Interviewer: The target is an archaeal KEOPS complex subunit, or possibly one domain of it: MGEQEYEVEITHEGEEEVLRKFLAAMPNFGDNGSKIVAEISNNILRIKITAGDIKTIRSLGDKVMVAMAEIEDSL

The starting binder is a nanobody: QVQLQESGGGLVQAGGSLKLSCTASGLTSSLKTMGWFRQIARKKREFVASINSVGDATNYLDSVKGRFIISRDDAKNTLYLQMNSLKPEDTAVYYCAAARYYVLGIGDDAYDYWGQGTQVTVSS

Predicted starting complex, target first:
């Protein structure tokens, strides 16, 4: 019965203008059954990932981290 | 709160076009993502398209890409879906959805506000 949802938050600090460029350049992560949302506030971009199993969380988290690194290299 | 109302559905021949509208009312100023989902009877609701307020970023289901165009008119608080080259497999109830944060995925559980749906039927 231990139905679990797993959640991870990835953050990136920076000037708001830079964070908006990060968000606009982020790809859409197209997996069904997971929730990926973002907000910008107080010079922090927060990306929250929710999924029903730990393997999915790790996979999506890795994809987000790769995308963030690629965007940072292009700025 | 936010209320969403779809319109523009109907019966159309394969190869035809329809334009769906979704009018948002209430506390709409903070909506950051809007999108369209569709549901075929006895199947799970399927992502169709979304648009974010940052960079006018859009995302589409692969099978509709190049045929459907999502857009919005902020002055009218209205989201649109232009559906071209319609196929029988596009037959579904289409739902408008919205969120107060940016959605980077295709899951319907990321959206907080939903319309009642409009039927689109594509005859072969």
């Amino acid at each position: 019965m231990g139905e679990q949802e797993y959640e991870v938050e990835i953050t990136h600090e920076g000037e708001e203008e830079v964070l908006r460029k990060f968000l606009a350049a982020m790809p859409n992560f197209g997996d069904n059954g997971s929730k990926i949302v973002a907000e910008i506030s107080n010079n922090i971009l927060r990306i929250k990932i929710t999924a029903g199993d730990i393997k999915t969380i790790r996979s999506l988290g890795d994809k987000v981290m790769v995308a963030m690194a690629e965007i940072e290299d292009s700025l | 709160q936010v209320q969403l109302q779809e319109s523009g559905g109907g019966l159309v021949q394969a190869g035809g076009s329809l334009k769906l509208s979704c009018t948002a009312s209430g506390l709409t100023s903070s909506l950051k993502t809007m999108g369209w989902f569709r549901q075929i009877a006895r199947k799970k609701r399927e992502f169709v398209a979304s648009i974010n307020s940052v960079g006018d970023a859009t995302n589409y289901l692969d099978s509709v890409k190049g045929r459907f165009i999502i857009s919005r008119d902020d002055a009218k608080n209205t989201l649109y879906l232009q559906m071209n080259s319609l196929k029988p497999e596009d037959t579904a109830v289409y739902y408008c959805a919205a969120a107060r944060y940016y959605v980077l995925g295709i899951g319907d559980d990321a959206y907080d506000y939903w319309g009642q749906g409009t039927q689109v039927t594509v005859s072969s």

Where do they meet?

Designer: The binder's CDR2 and CDR3 loops cover a target helix carrying L23, a loop from M26 to S34, and a strand from K35 to E39. Numbering is sequential along each chain, not by an antibody scheme. All structures and binding effects here are computed, not observed.

Interviewer: In CDR3, A110 rests against target K35. I claim A110F binds better than the starting baseline. Agree?

Designer: Disagree; predicted binding is far worse. No reliable pose emerges, perhaps because the ring cannot fit beside the strand.

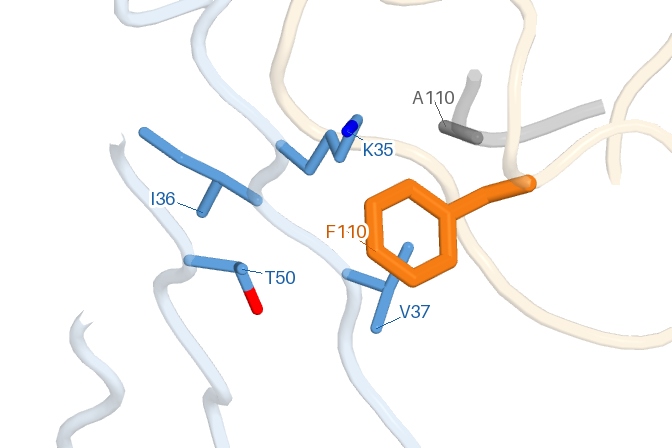
A110F near target K35, I36 and V37, with the old side chain gray, the new one orange and the target blue. Here and below, any dashes link polar atoms that lie close in one sampled model; the text counts only contacts that most of the models share.

Interviewer: I106, in CDR3, touches target G30 and D31. How does I106V look?

Designer: Unremarkable, with predicted binding about unchanged. Valine keeps only the D31 contact, so the lost methyl group seems to matter little.

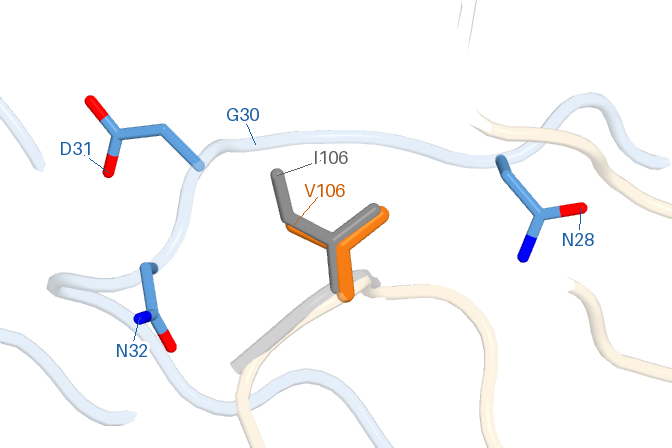
I106V beside target N28, G30, D31 and N32.

Interviewer: CDR3's Y101 lies against target V37 and E39. Would Y101E hold on more firmly?

Designer: Yes, in the prediction, and it becomes the baseline. Glutamate still touches V37 but puts a negative charge near E39's, so the contacts don't explain the gain.

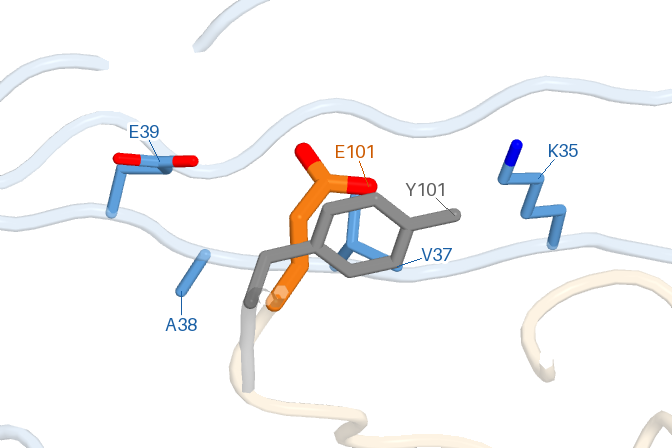
Y101E with target K35, V37 and E39.

Interviewer: D109, in CDR3, grazes target K35. Does D109N weaken or strengthen binding?

Designer: Neither; modelled binding is steady, and the baseline stays. Asparagine only brushes S34 and K35, suggesting the charge contributes little.

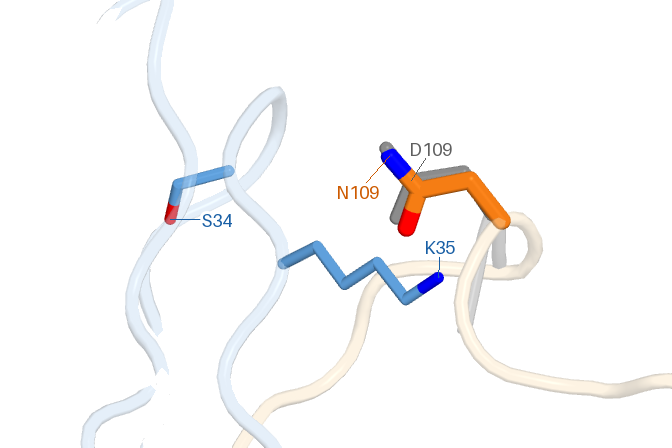
D109N beside target S34 and K35.

Interviewer: CDR2's S50 skims target N28, the backbone of CDR3's G105 hydrogen-bonds to N28, and A110 meets K35. My claim is that S50N, G105K and A110L together beat the baseline.

Designer: I disagree; the mutant is predicted to bind far worse. N50 still skims N28, L110 touches K35, and K105 makes a salt bridge to target D31 and a hydrogen bond to S34's backbone. But the bond from 105 to N28 goes, as does binder I106's contact with D31. Crowding at 105 or 110 may outweigh the new bonds.

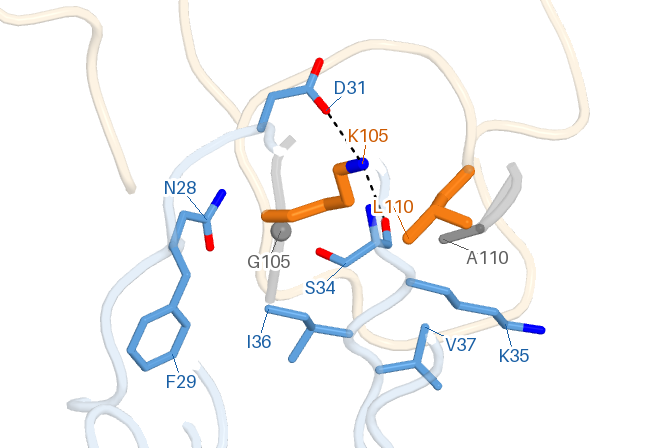
G105K and A110L near target N28, D31, S34 and K35.

Interviewer: How about S50R, I106F and D109S? S50 and D109 make only glancing contacts, while I106 lies along target G30 to N32.

Designer: Promising: predicted binding improves, giving a new baseline. R50 hydrogen-bonds to target N28, F106 covers N28, F29 and D31, and S109 remains peripheral. Binder G105 gains a backbone bond with target I36. Arginine's reach and the broad ring plausibly secure the target loop, though neither is tested alone.

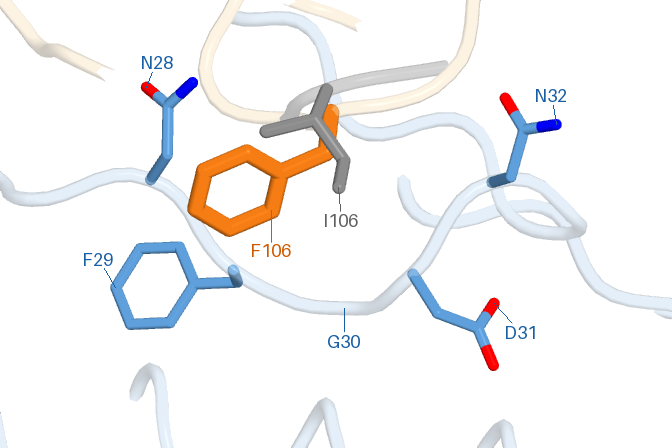
I106F against target N28, F29, G30 and D31.

Interviewer: CDR2's N52 has no steady partner, E101 touches target V37, and A110 touches K35. Would N52F, E101R and A110G tighten the grip?

Designer: Yes, the modelled grip is firmer, and this becomes the baseline. F52 reaches target L23, R101 lies on V37 and E39, and G110 just brushes the strand. Binder R50 and F106 add bonds to the backbone of target M26 and F29, respectively. Burying more of L23 may help, but R101 sits near the like charges of K35 and K48, and the credit can't be divided.

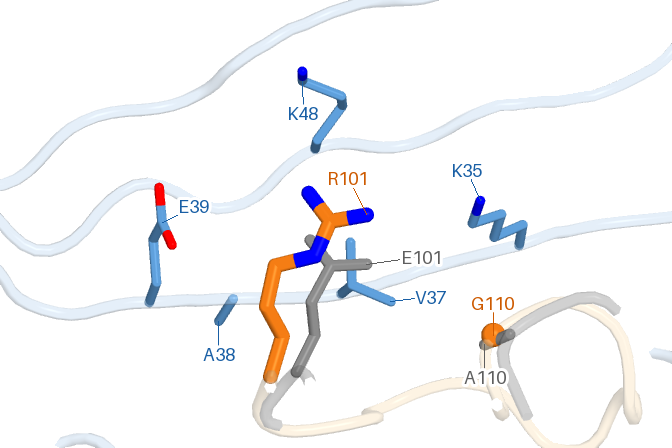
E101R and A110G near target K35, V37, E39 and K48.

Interviewer: F52 touches target L23, and CDR2's N59 touches N28. CDR3's Y102 contacts L23 and A38, pairing with A38's backbone. Do F52D, N59Y and Y102V weaken or strengthen binding?

Designer: They weaken it greatly in the prediction. D52 loses L23, while V102 keeps the same partners. Y59 bonds to target M26's backbone, but binder R50 stops doing so. Removing two rings from hydrophobic L23 is a likely cost.

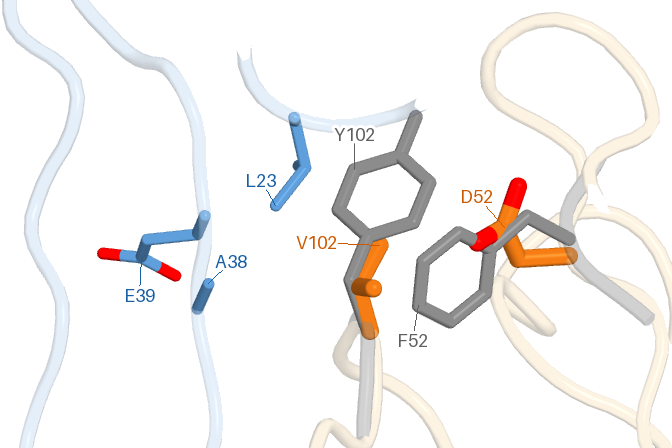
Y102V and F52D near target L23, A38 and E39.

Interviewer: R50 bonds to target M26 and N28, R101 touches V37 and E39, and F106 covers N28 to G30. I claim R50K, R101Y and F106L make a better binder.

Designer: No, a worse one is predicted. K50 bonds only to N28, and L106 covers only N28, though its backbone bond with F29 survives. Y101 lies along V37 to E39. The looser hold on the target loop may be responsible.

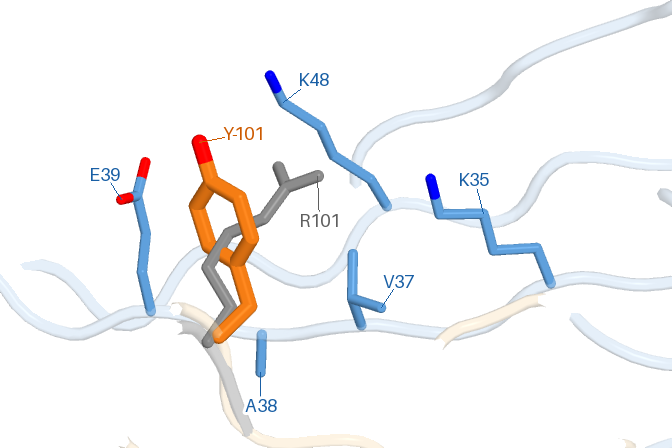
R101Y with target K35, V37, A38 and E39.

Interviewer: Y102 meets target L23 and A38, F106 covers the loop, and G110 grazes K35 and V37. How do Y102R, F106Y and G110D look?

Designer: Poor; predicted binding deteriorates sharply, with no dependable pose to inspect. A charge beside L23 or added bulk at 110 could be to blame.

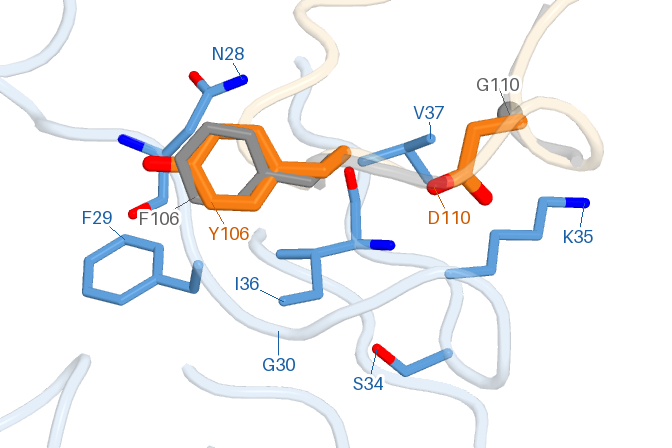
F106Y and G110D, laid onto the baseline's pose, near target N28, F29, K35 and V37.

Interviewer: Would Y102I alone, replacing the ring against target L23 and A38, hold more firmly?

Designer: No, far less firmly, by prediction. Isoleucine keeps both partners and the backbone bond, yet binder F52 loses L23 and R101 loses E39. I infer that tyrosine's shape helps seat its neighbours, which hydrophobicity alone cannot do.

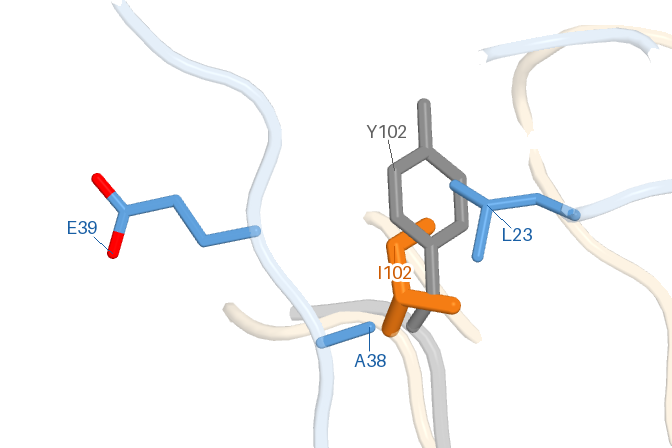
Y102I beside target L23, A38 and E39.

Interviewer: S109 brushes target S34 and K35. Does S109E weaken or strengthen binding?

Designer: Neither; computed binding holds steady, so serine stays. Glutamate leans on K35 without forming a salt bridge.

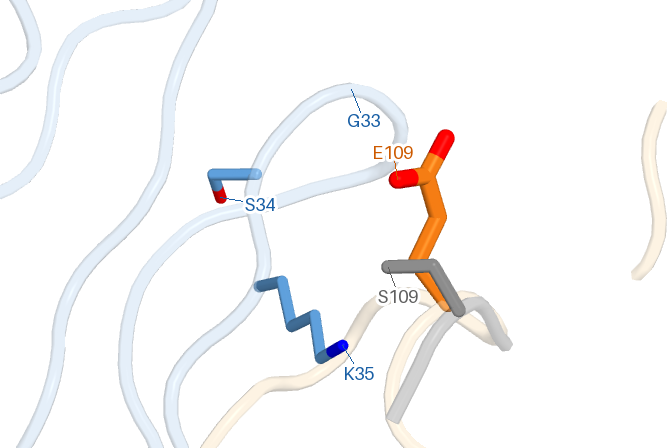
S109E near target G33, S34 and K35.

Interviewer: At that same lightly touching serine, I claim S109D beats the baseline.

Designer: Disagree; they are predicted to be about equal. Aspartate also rests on target K35. This edge is probably too exposed to water for opposite charges to gain much.

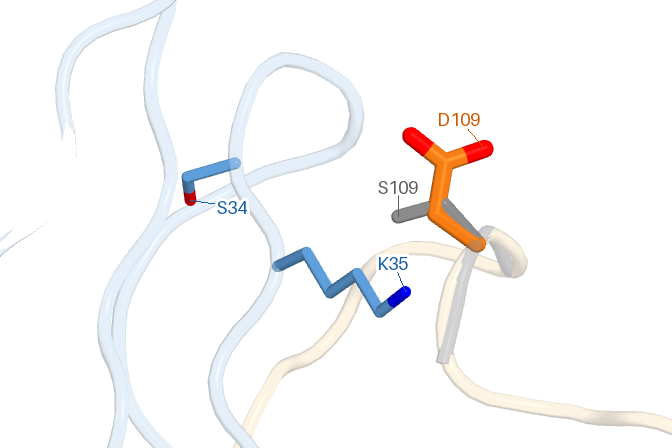
S109D beside target S34 and K35.

Interviewer: How do Y102I, G105H and S109P look together? Y102 meets target L23 and A38, G105's backbone bonds to N28 and I36, and S109 skims S34 and K35.

Designer: Poor; modelled binding declines. I102 keeps its partners, H105 lies along target S34 to I36, and P109 loses contact. Binder F52 and R101 lose the same contacts as with Y102I alone. The drop is smaller this time, so the other swaps may partly compensate.

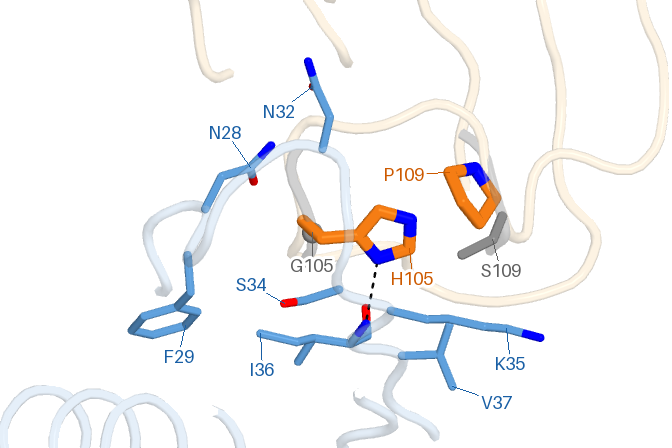
G105H and S109P near target N28, S34, K35 and I36.

Interviewer: CDR3's L104 nestles among target L23, M26, I36 and I47, with backbone bonds to F29 and I36. G107 skims D31, N32 and S34, and Y102 meets L23 and A38. Would Y102N, L104I and G107S grip better?

Designer: No, the expected grip is weaker. N102 adds a bond to target A38's backbone, and S107 one to N32's. I104 keeps its backbone bonds but trades L23 for F29. The extra bonds apparently don't make up for a poorer fit around L23.

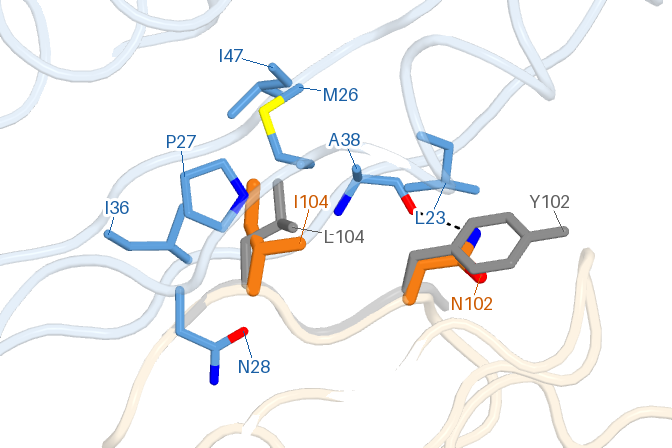
L104I and Y102N near target L23, M26, I36 and A38.

Interviewer: CDR2's V54 touches target R20 and L23, L104 fills its hydrophobic pocket, and G107 skims the loop. Do V54D, L104R and G107N weaken or strengthen binding?

Designer: They weaken predicted binding severely, leaving no credible pose. Burying a charge at 104 is my main suspect, though aspartate beside L23 could also hurt.

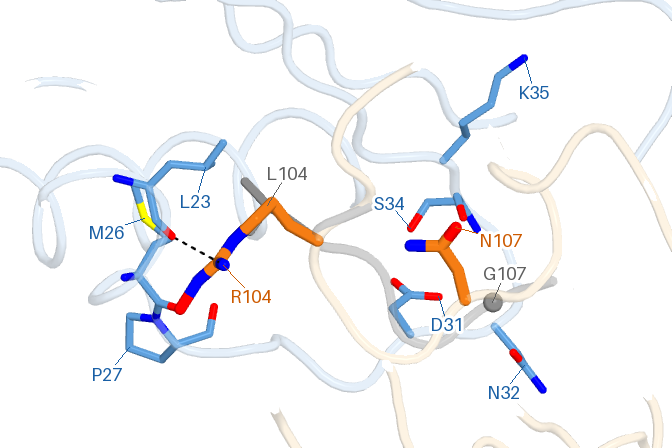
L104R and G107N near target L23, M26, D31 and N32.

Interviewer: Y102 contacts target L23 and A38, F106 covers N28 to G30, and G110 grazes K35 and V37. I claim Y102F, F106W and G110E improve on the baseline.

Designer: Disagree; the mutant is computed to bind worse. F102 keeps the same partners. W106 bonds to target G30's backbone but loses the bond with F29. E110 presses on K35 and V37, and binder L104 loses target I47. Extra bulk may shift CDR3, but no swap is isolated.

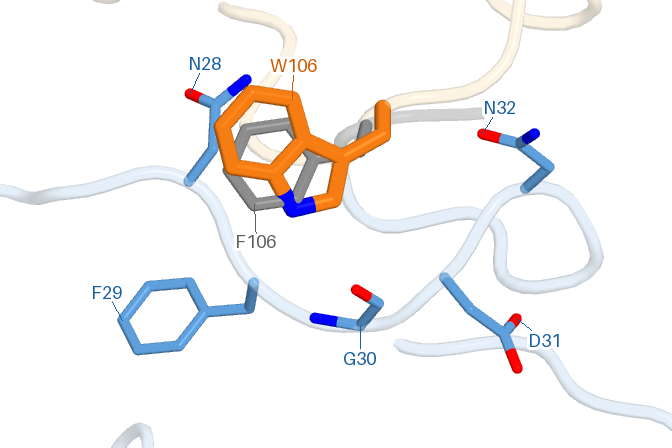
F106W against target N28, F29, G30 and D31.

Interviewer: Which design comes out best overall?

Designer: The one carrying S50R, N52F, Y101R, I106F, D109S and A110G, with a confident modelled interface and far better predicted binding than the start: QVQLQESGGGLVQAGGSLKLSCTASGLTSSLKTMGWFRQIARKKREFVARIFSVGDATNYLDSVKGRFIISRDDAKNTLYLQMNSLKPEDTAVYYCAAARRYVLGFGDSGYDYWGQGTQVTVSS

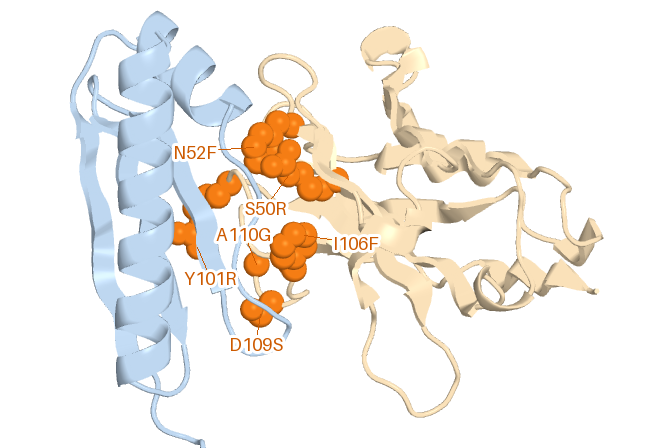
The final complex, with the target pale blue, the binder pale orange and side chains that differ from the start as orange spheres.

Interviewer: So what does this target want from a binder?

Designer: The predictions favor hydrophobic cover for target L23 from binder F52, V54, Y102 and L104, with L104 reaching in to M26, I36 and I47. They also favor backbone pairing from binder 102 and 104 to 106 with target A38, I36 and F29. The target loop around N28 suits a long hydrogen-bond donor such as R50 and a ring such as F106.

Position 110 seems best kept tiny, 109 accepts several polar residues, and 101 shows no simple charge rule. The predictions argue against replacing Y102, enlarging 110 or placing charges in the hydrophobic patch. Only Y102I and A110F show such costs in isolation; most of the other preferences are inferred from combined swaps.